Minibinder design against the mycothiol acetyltransferase of Pseudovibrio axinellae

An aspartate in a loop near the N-terminus is the most distinctive residue of this site on the mycothiol acetyltransferase of Pseudovibrio axinellae. The starting design, a 63-residue minibinder, reaches it from all three of its helices. All structures and binding effects here are computed, and only experiments could confirm them.

Target sequence: MIRQIFADDLVFFKNIRLEALRSEPDAFCATLKDWQDLSDQQWLQYIERSTMLIAFEQGNPVGMMALFRETDTKRRHRASIKMVYLNKSQRGNGTASAMLNCLIDLARQQGVTHLDLKVNAANTSAVRFYQREKFEQVDYIAASMISNGEVIDDMLMSRHI

Starting design: MDYEKMSDEELEKAYDKLIEEFEIAKGYKISESNAKLMKKRIRNMSTSEKIFILKNFEKVIKS

Predicted structure:
């Protein structure tokens, strides 16, 4: 089951977000330590400021995807997809596509016409997934992050929805 | 609270009350737009899903 989450889902958001940061530290700029130290009010602000989806399997979070809408007047037609994570058991089974389609429907209801995302340029499976989902590379960000002494480049991708 | 003995209407009223308790306990105001979406979501849930959400919401309030 895939659904939008709210304040009453705080436990599930914490569980899947911390799993993602622990399991794939190089996929995110955010760190496990910084997020473990956040207050409940800070966690709740991420829920309130986004359209956040969690995929559940037998009542357990197994994936997440969040939409953050641009707030500037000239940019309100755009939103960024962030916090994309799937548990290993959910990879390659259509869950990512189902979550993205649900998020696109919600984005359209908010007046969003363009979706942006950043993805590790070396993550070829994720890049291919977004290309199949009609995202196009629009920029390349050299040295976007340094993680574990390694330079990570990001690809900026966009889709007109 | 003994949610298993409540009607759907009673479960929905209990949920509305938990929103108020959450705001007091956490010192965090849920936005009016999100509170409306939260209430709409629970009305469309099965009885067992409503009970599950209420129990989890109490855990959030107490944590």

That aspartate is the target's Asp8. The binder's Tyr15 hydrogen-bonds to it, Arg41 forms a salt bridge with it, and Met38 and Phe57 pack against it. The site also includes the target's Phe6, Ala7, Asp9, Leu10 and Phe12, the strand residue Arg3, and a helical face bearing Asp40, Gln41, Leu44, Gln45 and Glu48. Mutations are always in the binder. Each mutant is built on and compared with the template, the best design so far, which is initially the starting design.

1. Met38Ile with Val60Lys ranks far lower than the template. Met38, in helix 2, rests on the target's Phe6 and Asp8, while Val60, in helix 3, lies against the target's Leu10. The mutant has no reliable docking position. Branching at 38 or a charge beside the leucine could each spoil the fit, and this pair cannot separate them.

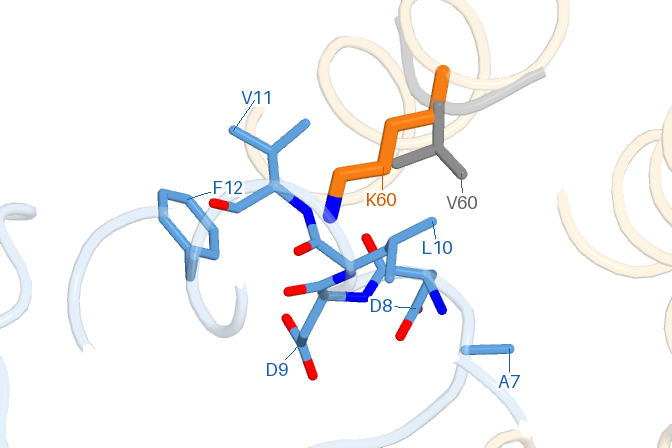
Val60Lys laid onto the template's pose near target residues Ala7 to Phe12, with the old side chain gray, the new one orange and the target's residues blue. These views use one predicted model apiece and draw its polar contacts as dashes; the text follows the consensus of the predictions, so the two can differ.

2. With Leu37Val and Phe57Ile, predicted affinity falls sharply. In the template, Leu37 of helix 2 touches the target's Phe6, and Phe57 of helix 3 leans on the target's Asp8. Both replacements are smaller and branch close to the backbone, so either might leave a gap. The prediction settles on no clear arrangement of the complex.

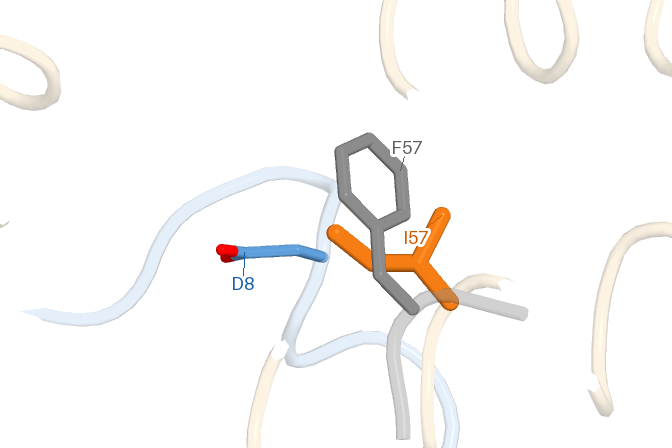
Phe57Ile overlaid on the template's pose, with the target's Asp8.

3. Ile53Leu ranks much lower. Ile53, in helix 3, only grazes the target's Arg3, Asp8 and Asp9, yet its isomer leaves the binder without a dependable placement. Such faint contacts do not explain the loss. The shape of isoleucine may matter for packing the binder's own helices.

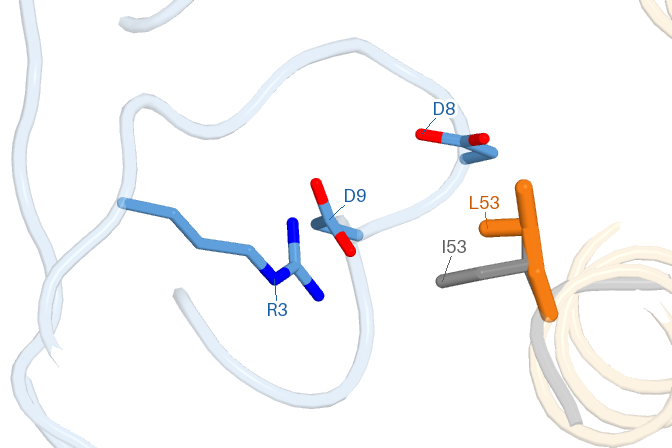
Ile53Leu placed on the template's pose beside the target's Arg3, Asp8 and Asp9.

4. For Met38Val alone, predicted affinity is far lower, and the docking becomes uncertain. Valine is hydrophobic but short and branched, and probably cannot reach across the target's Phe6 and Asp8 as methionine does. A change at 38 is thus enough for a loss like that of mutant 1, which leaves the effect of Val60Lys unknown.

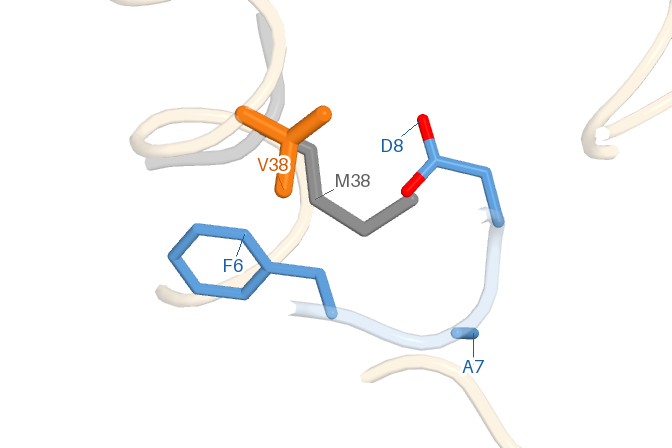
Met38Val superimposed on the template's pose, with the target's Phe6, Ala7 and Asp8.

5. Tyr28Asn brings a steep fall in predicted affinity. Tyr28 sits in the loop between helices 1 and 2 and lays its ring on the target's Gln41 and Leu44. Asparagine offers little nonpolar surface to cover a leucine, which may be why no convincing complex emerges.

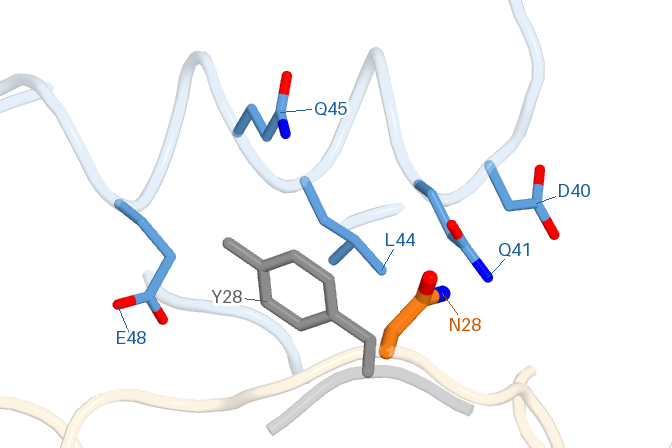
Tyr28Asn laid onto the template's pose, facing the target's Asp40, Gln41, Leu44, Gln45 and Glu48.

6. Met38Leu ranks lower, though by less than the valine mutant. Leucine is closer to methionine in size, but its placement against the target's Phe6 and Asp8 is still unresolved. Every branched replacement at 38 has accompanied a loss, suggesting that this space suits a long, flexible, unbranched chain.

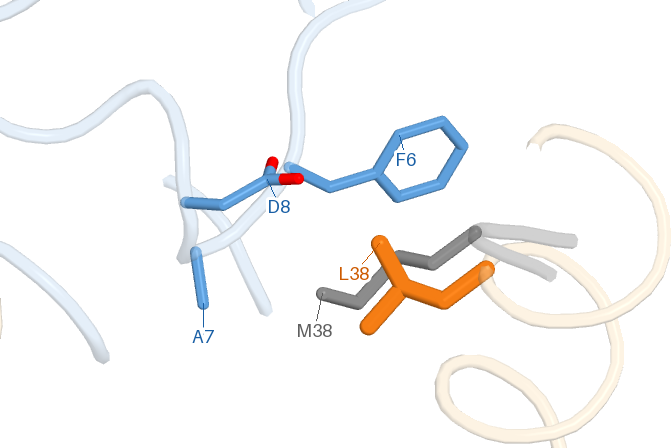
Met38Leu with the target's Phe6, Ala7 and Asp8.

7. Predicted affinity falls when Tyr28Arg is combined with Ile30Ala. The loop gives up both the ring on the target's Gln41 and Leu44 and most of the side chain that meets the target's Ala7. Arginine could in principle pair with the target's Glu48, but the model is too uncertain to show this or to divide the loss between the mutations.

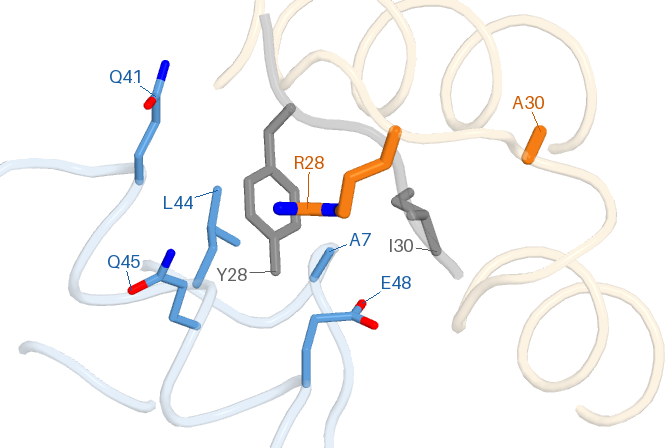
Tyr28Arg and Ile30Ala overlaid on the template's pose, with the target's Ala7, Gln41, Leu44, Gln45 and Glu48.

8. Phe22Tyr ranks far below the template. Phe22, in helix 1, packs against the target's Ala7 and Leu44, linking the two parts of the site. Adding just a hydroxyl leaves no trustworthy pose. A likely reason is that these nonpolar neighbours offer it neither room nor a hydrogen-bond partner.

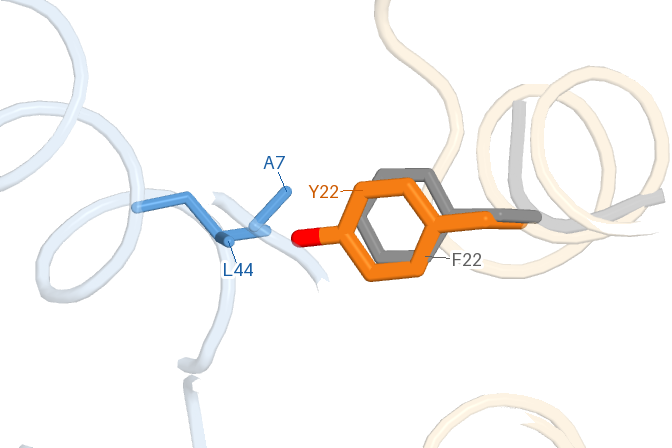
Phe22Tyr placed on the template's pose by the target's Ala7 and Leu44.

9. Together, Ser31Lys and Arg41Gln make predicted affinity fall a long way. The binder's loop residue Ser31 hydrogen-bonds to the target's Glu48. Arg41, in helix 2, lies on the target's Phe6 and forms salt bridges with its Asp8 and Asp9. The mutant alters both polar anchors and cannot be placed with confidence, so either mutation could be responsible.

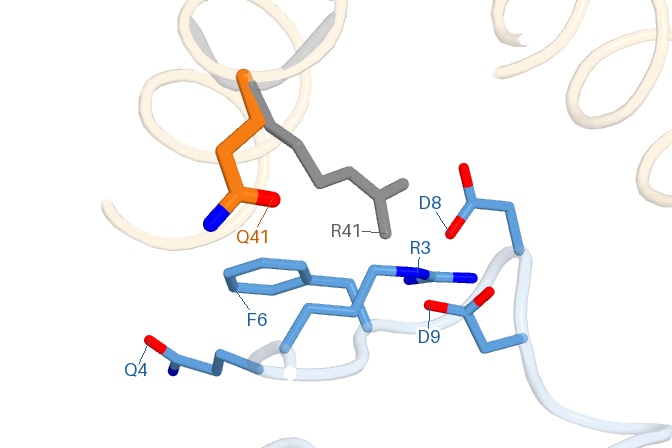
Arg41Gln superimposed on the template's pose among the target's Arg3, Gln4, Phe6, Asp8 and Asp9.

10. With Tyr28Ser, predicted affinity is lower. Serine is too small to replace the ring over the target's Gln41 and Leu44, and the binding geometry is again ill-defined. Loss of nonpolar cover would fit all the changes at 28 so far, although the contacts do not say why serine costs less than asparagine.

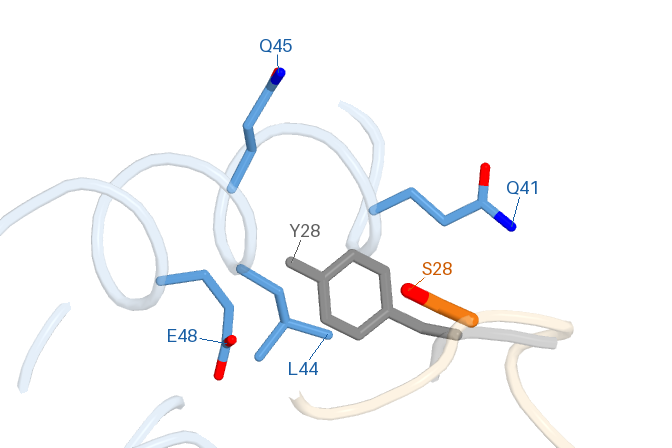
Tyr28Ser opposite the target's Gln41, Leu44, Gln45 and Glu48.

11. Arg41Gln by itself ranks far lower, with no settled pose. Glutamine avoids the like-charge approach to the target's Arg3, but cannot form salt bridges with the target's Asp8 and Asp9. Attraction to the aspartates apparently outweighs that repulsion. This mutation could account for mutant 9, so the effect of Ser31Lys remains open.

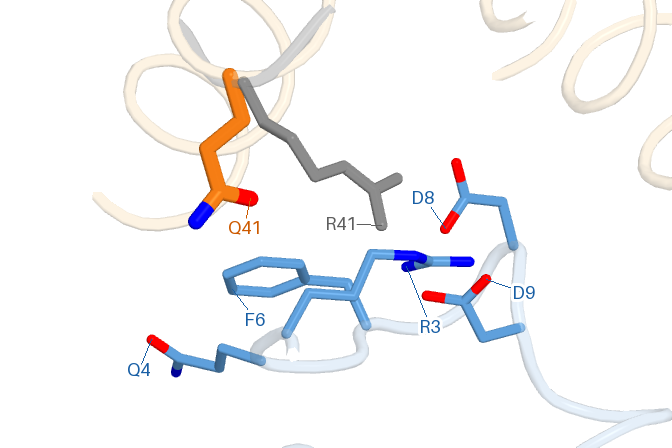
Arg41Gln laid onto the template's pose, with the target's Arg3, Gln4, Phe6, Asp8 and Asp9.

12. Ile30Phe plus Phe57Leu gives a much lower predicted affinity. A bulky ring replaces the isoleucine next to the target's Ala7, and a smaller side chain replaces the ring next to the target's Asp8. Crowding at the first position and a gap at the second are both plausible, but the docking is too doubtful to distinguish them.

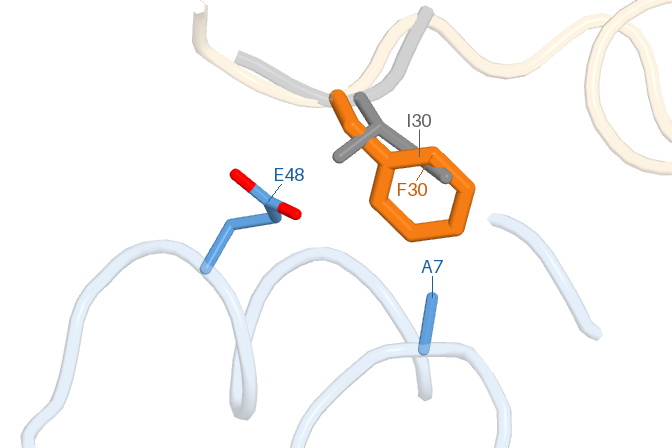
Ile30Phe overlaid on the template's pose near the target's Ala7 and Glu48.

13. Predicted affinity rises with Tyr28Phe and Ile30Leu. Phe28 keeps the tyrosine's contacts with the target's Gln41 and Leu44 and extends along that helix to Gln45 and Glu48. Leu30 only brushes the target's Ala7 and Glu48, whereas isoleucine packed against Ala7. Broader cover by the ring may explain the gain, but neither mutation is tested alone. Both are carried forward in the new template.

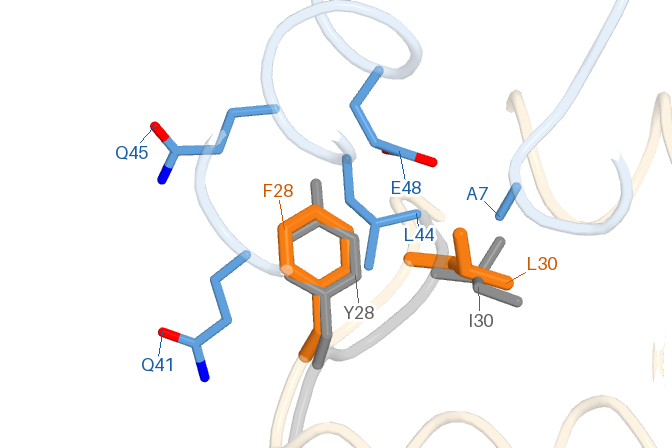
Tyr28Phe and Ile30Leu with the target's Ala7, Gln41, Leu44, Gln45 and Glu48.

14. Phe52Glu ranks lower than the new template. Phe52, in helix 3, packs against the target's Phe12, while glutamate makes no lasting contact with the target. The binder's Asn56 also loses its contact with Phe12. A carboxylate is a poor partner for an aromatic face, so the cost probably comes from uncovering that ring.

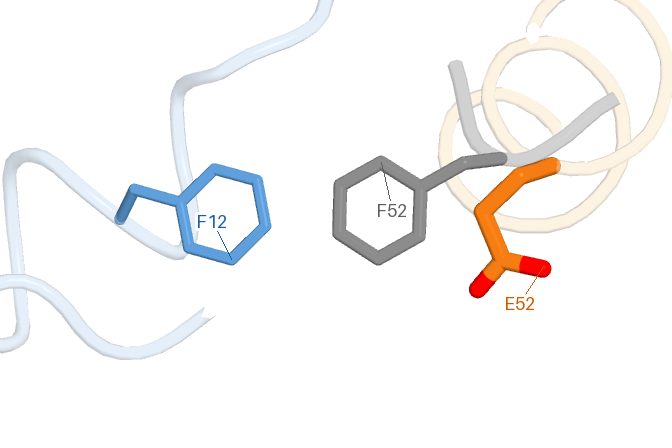
Phe52Glu beside the target's Phe12.

15. For Ile42Phe, predicted affinity falls heavily. Ile42, in helix 2, has no stable contact with the target, yet the mutant lacks a credible bound position. Interface contacts cannot explain this. The larger ring may disturb the binder's core and displace its neighbour Arg41.

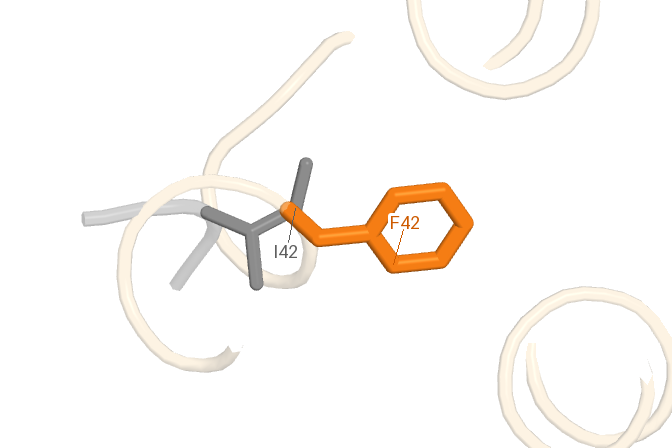
Ile42Phe, with no target residue close enough to be drawn.

16. Gly27Lys ranks far higher. In the binder's loop, Gly27 makes a backbone hydrogen bond to the target's Gln41, whereas Lys27 has only a glancing contact with that residue. The contacts therefore do not account for the gain. Replacing glycine may stiffen the loop, or the added positive charge may suit this acidic site. Lys27 joins Phe28 and Leu30 in the template.

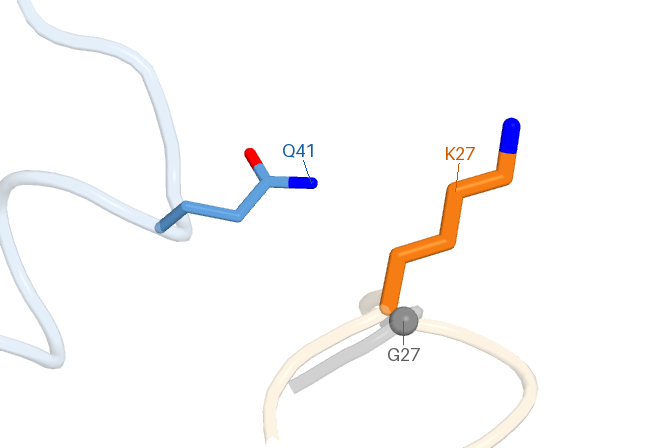
Gly27Lys next to the target's Gln41.

17. With Phe52Met and Phe57Met, predicted affinity is far lower. Met57 still packs on the target's Asp8, but Met52 fails to hold the target's Phe12. Elsewhere, the binder's Lys27 gains a backbone hydrogen bond to the target's Gln41, and Ile53 gains packing on Asp8. Phe28 and Leu30 lose their packing on the target's Gln41 and Glu48, respectively. The loss at Phe12 echoes mutant 14 and suggests that 52 needs a ring, though the change at 57 may contribute.

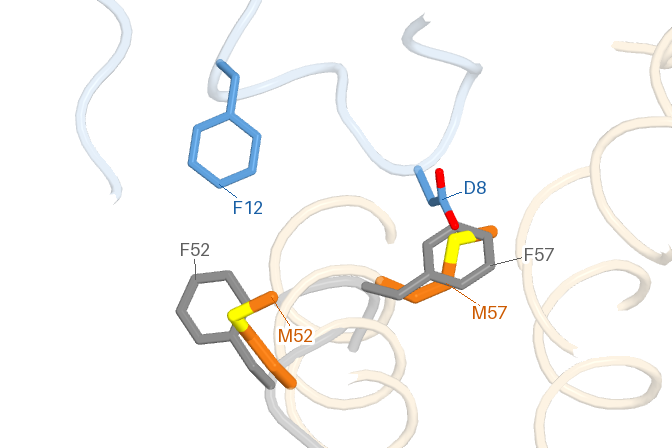
Phe52Met and Phe57Met with the target's Asp8 and Phe12.

18. Ser7Thr leaves predicted affinity essentially unchanged. Neither side chain at this loop position near the binder's N-terminus makes a steady target contact. Leu30 loses its packing on the target's Glu48, with no evident cost. The mutation is not kept.

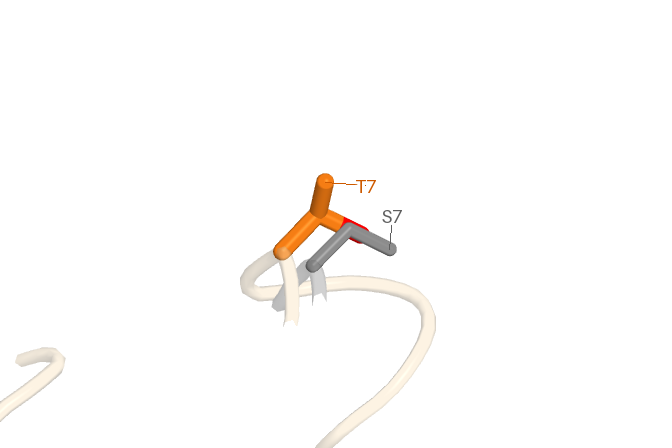
Ser7Thr, with no target residue near enough to appear.

The best design overall is mutant 16, which carries Gly27Lys, Tyr28Phe and Ile30Leu. It ranks far higher than the starting design, and its interface is predicted with confidence.

Final design: MDYEKMSDEELEKAYDKLIEEFEIAKKFKLSESNAKLMKKRIRNMSTSEKIFILKNFEKVIKS

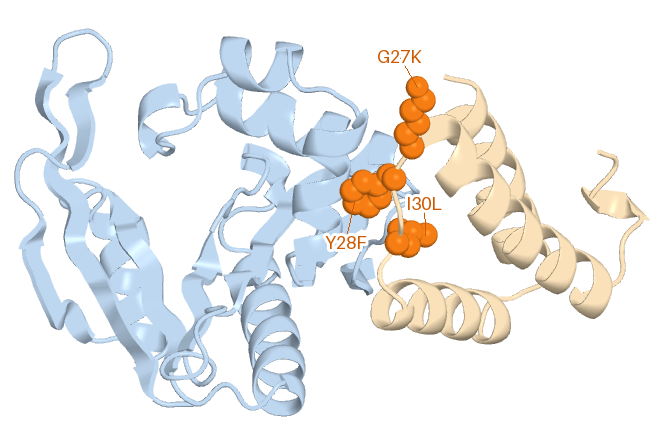
The whole final complex, with the target pale blue, the binder pale orange and the side chains that differ from the start as orange spheres.

At the target's N-terminal loop, the predictions favor keeping the starting arrangement: a positive Arg41 for the target's Asp8 and Asp9, an unbranched Met38 across its Phe6 and Asp8, and an aromatic Phe52 on its Phe12. Phe22, without a hydroxyl, suits the target's Ala7 and Leu44. The binder's Leu37, Phe57 and Val60 supply further packing, although they are changed only in pairs. Tyr15, which hydrogen-bonds to the target's Asp8, is untested.

Along the target's helix, the predictions favor Phe28 together with Leu30, and lysine rather than glycine at 27. The binder's Lys26 pairs with the target's Asp40, and Ser31 and Asn34 hydrogen-bond to the target's Glu48, but none of these is tested alone. The changes to avoid are neutralizing Arg41, branching at 38, adding a hydroxyl at 22, and replacing the rings at 28 or 52 with polar side chains. Ile42 and Ile53 are also best retained, since replacing either sharply lowers predicted affinity despite little or no contact with the target.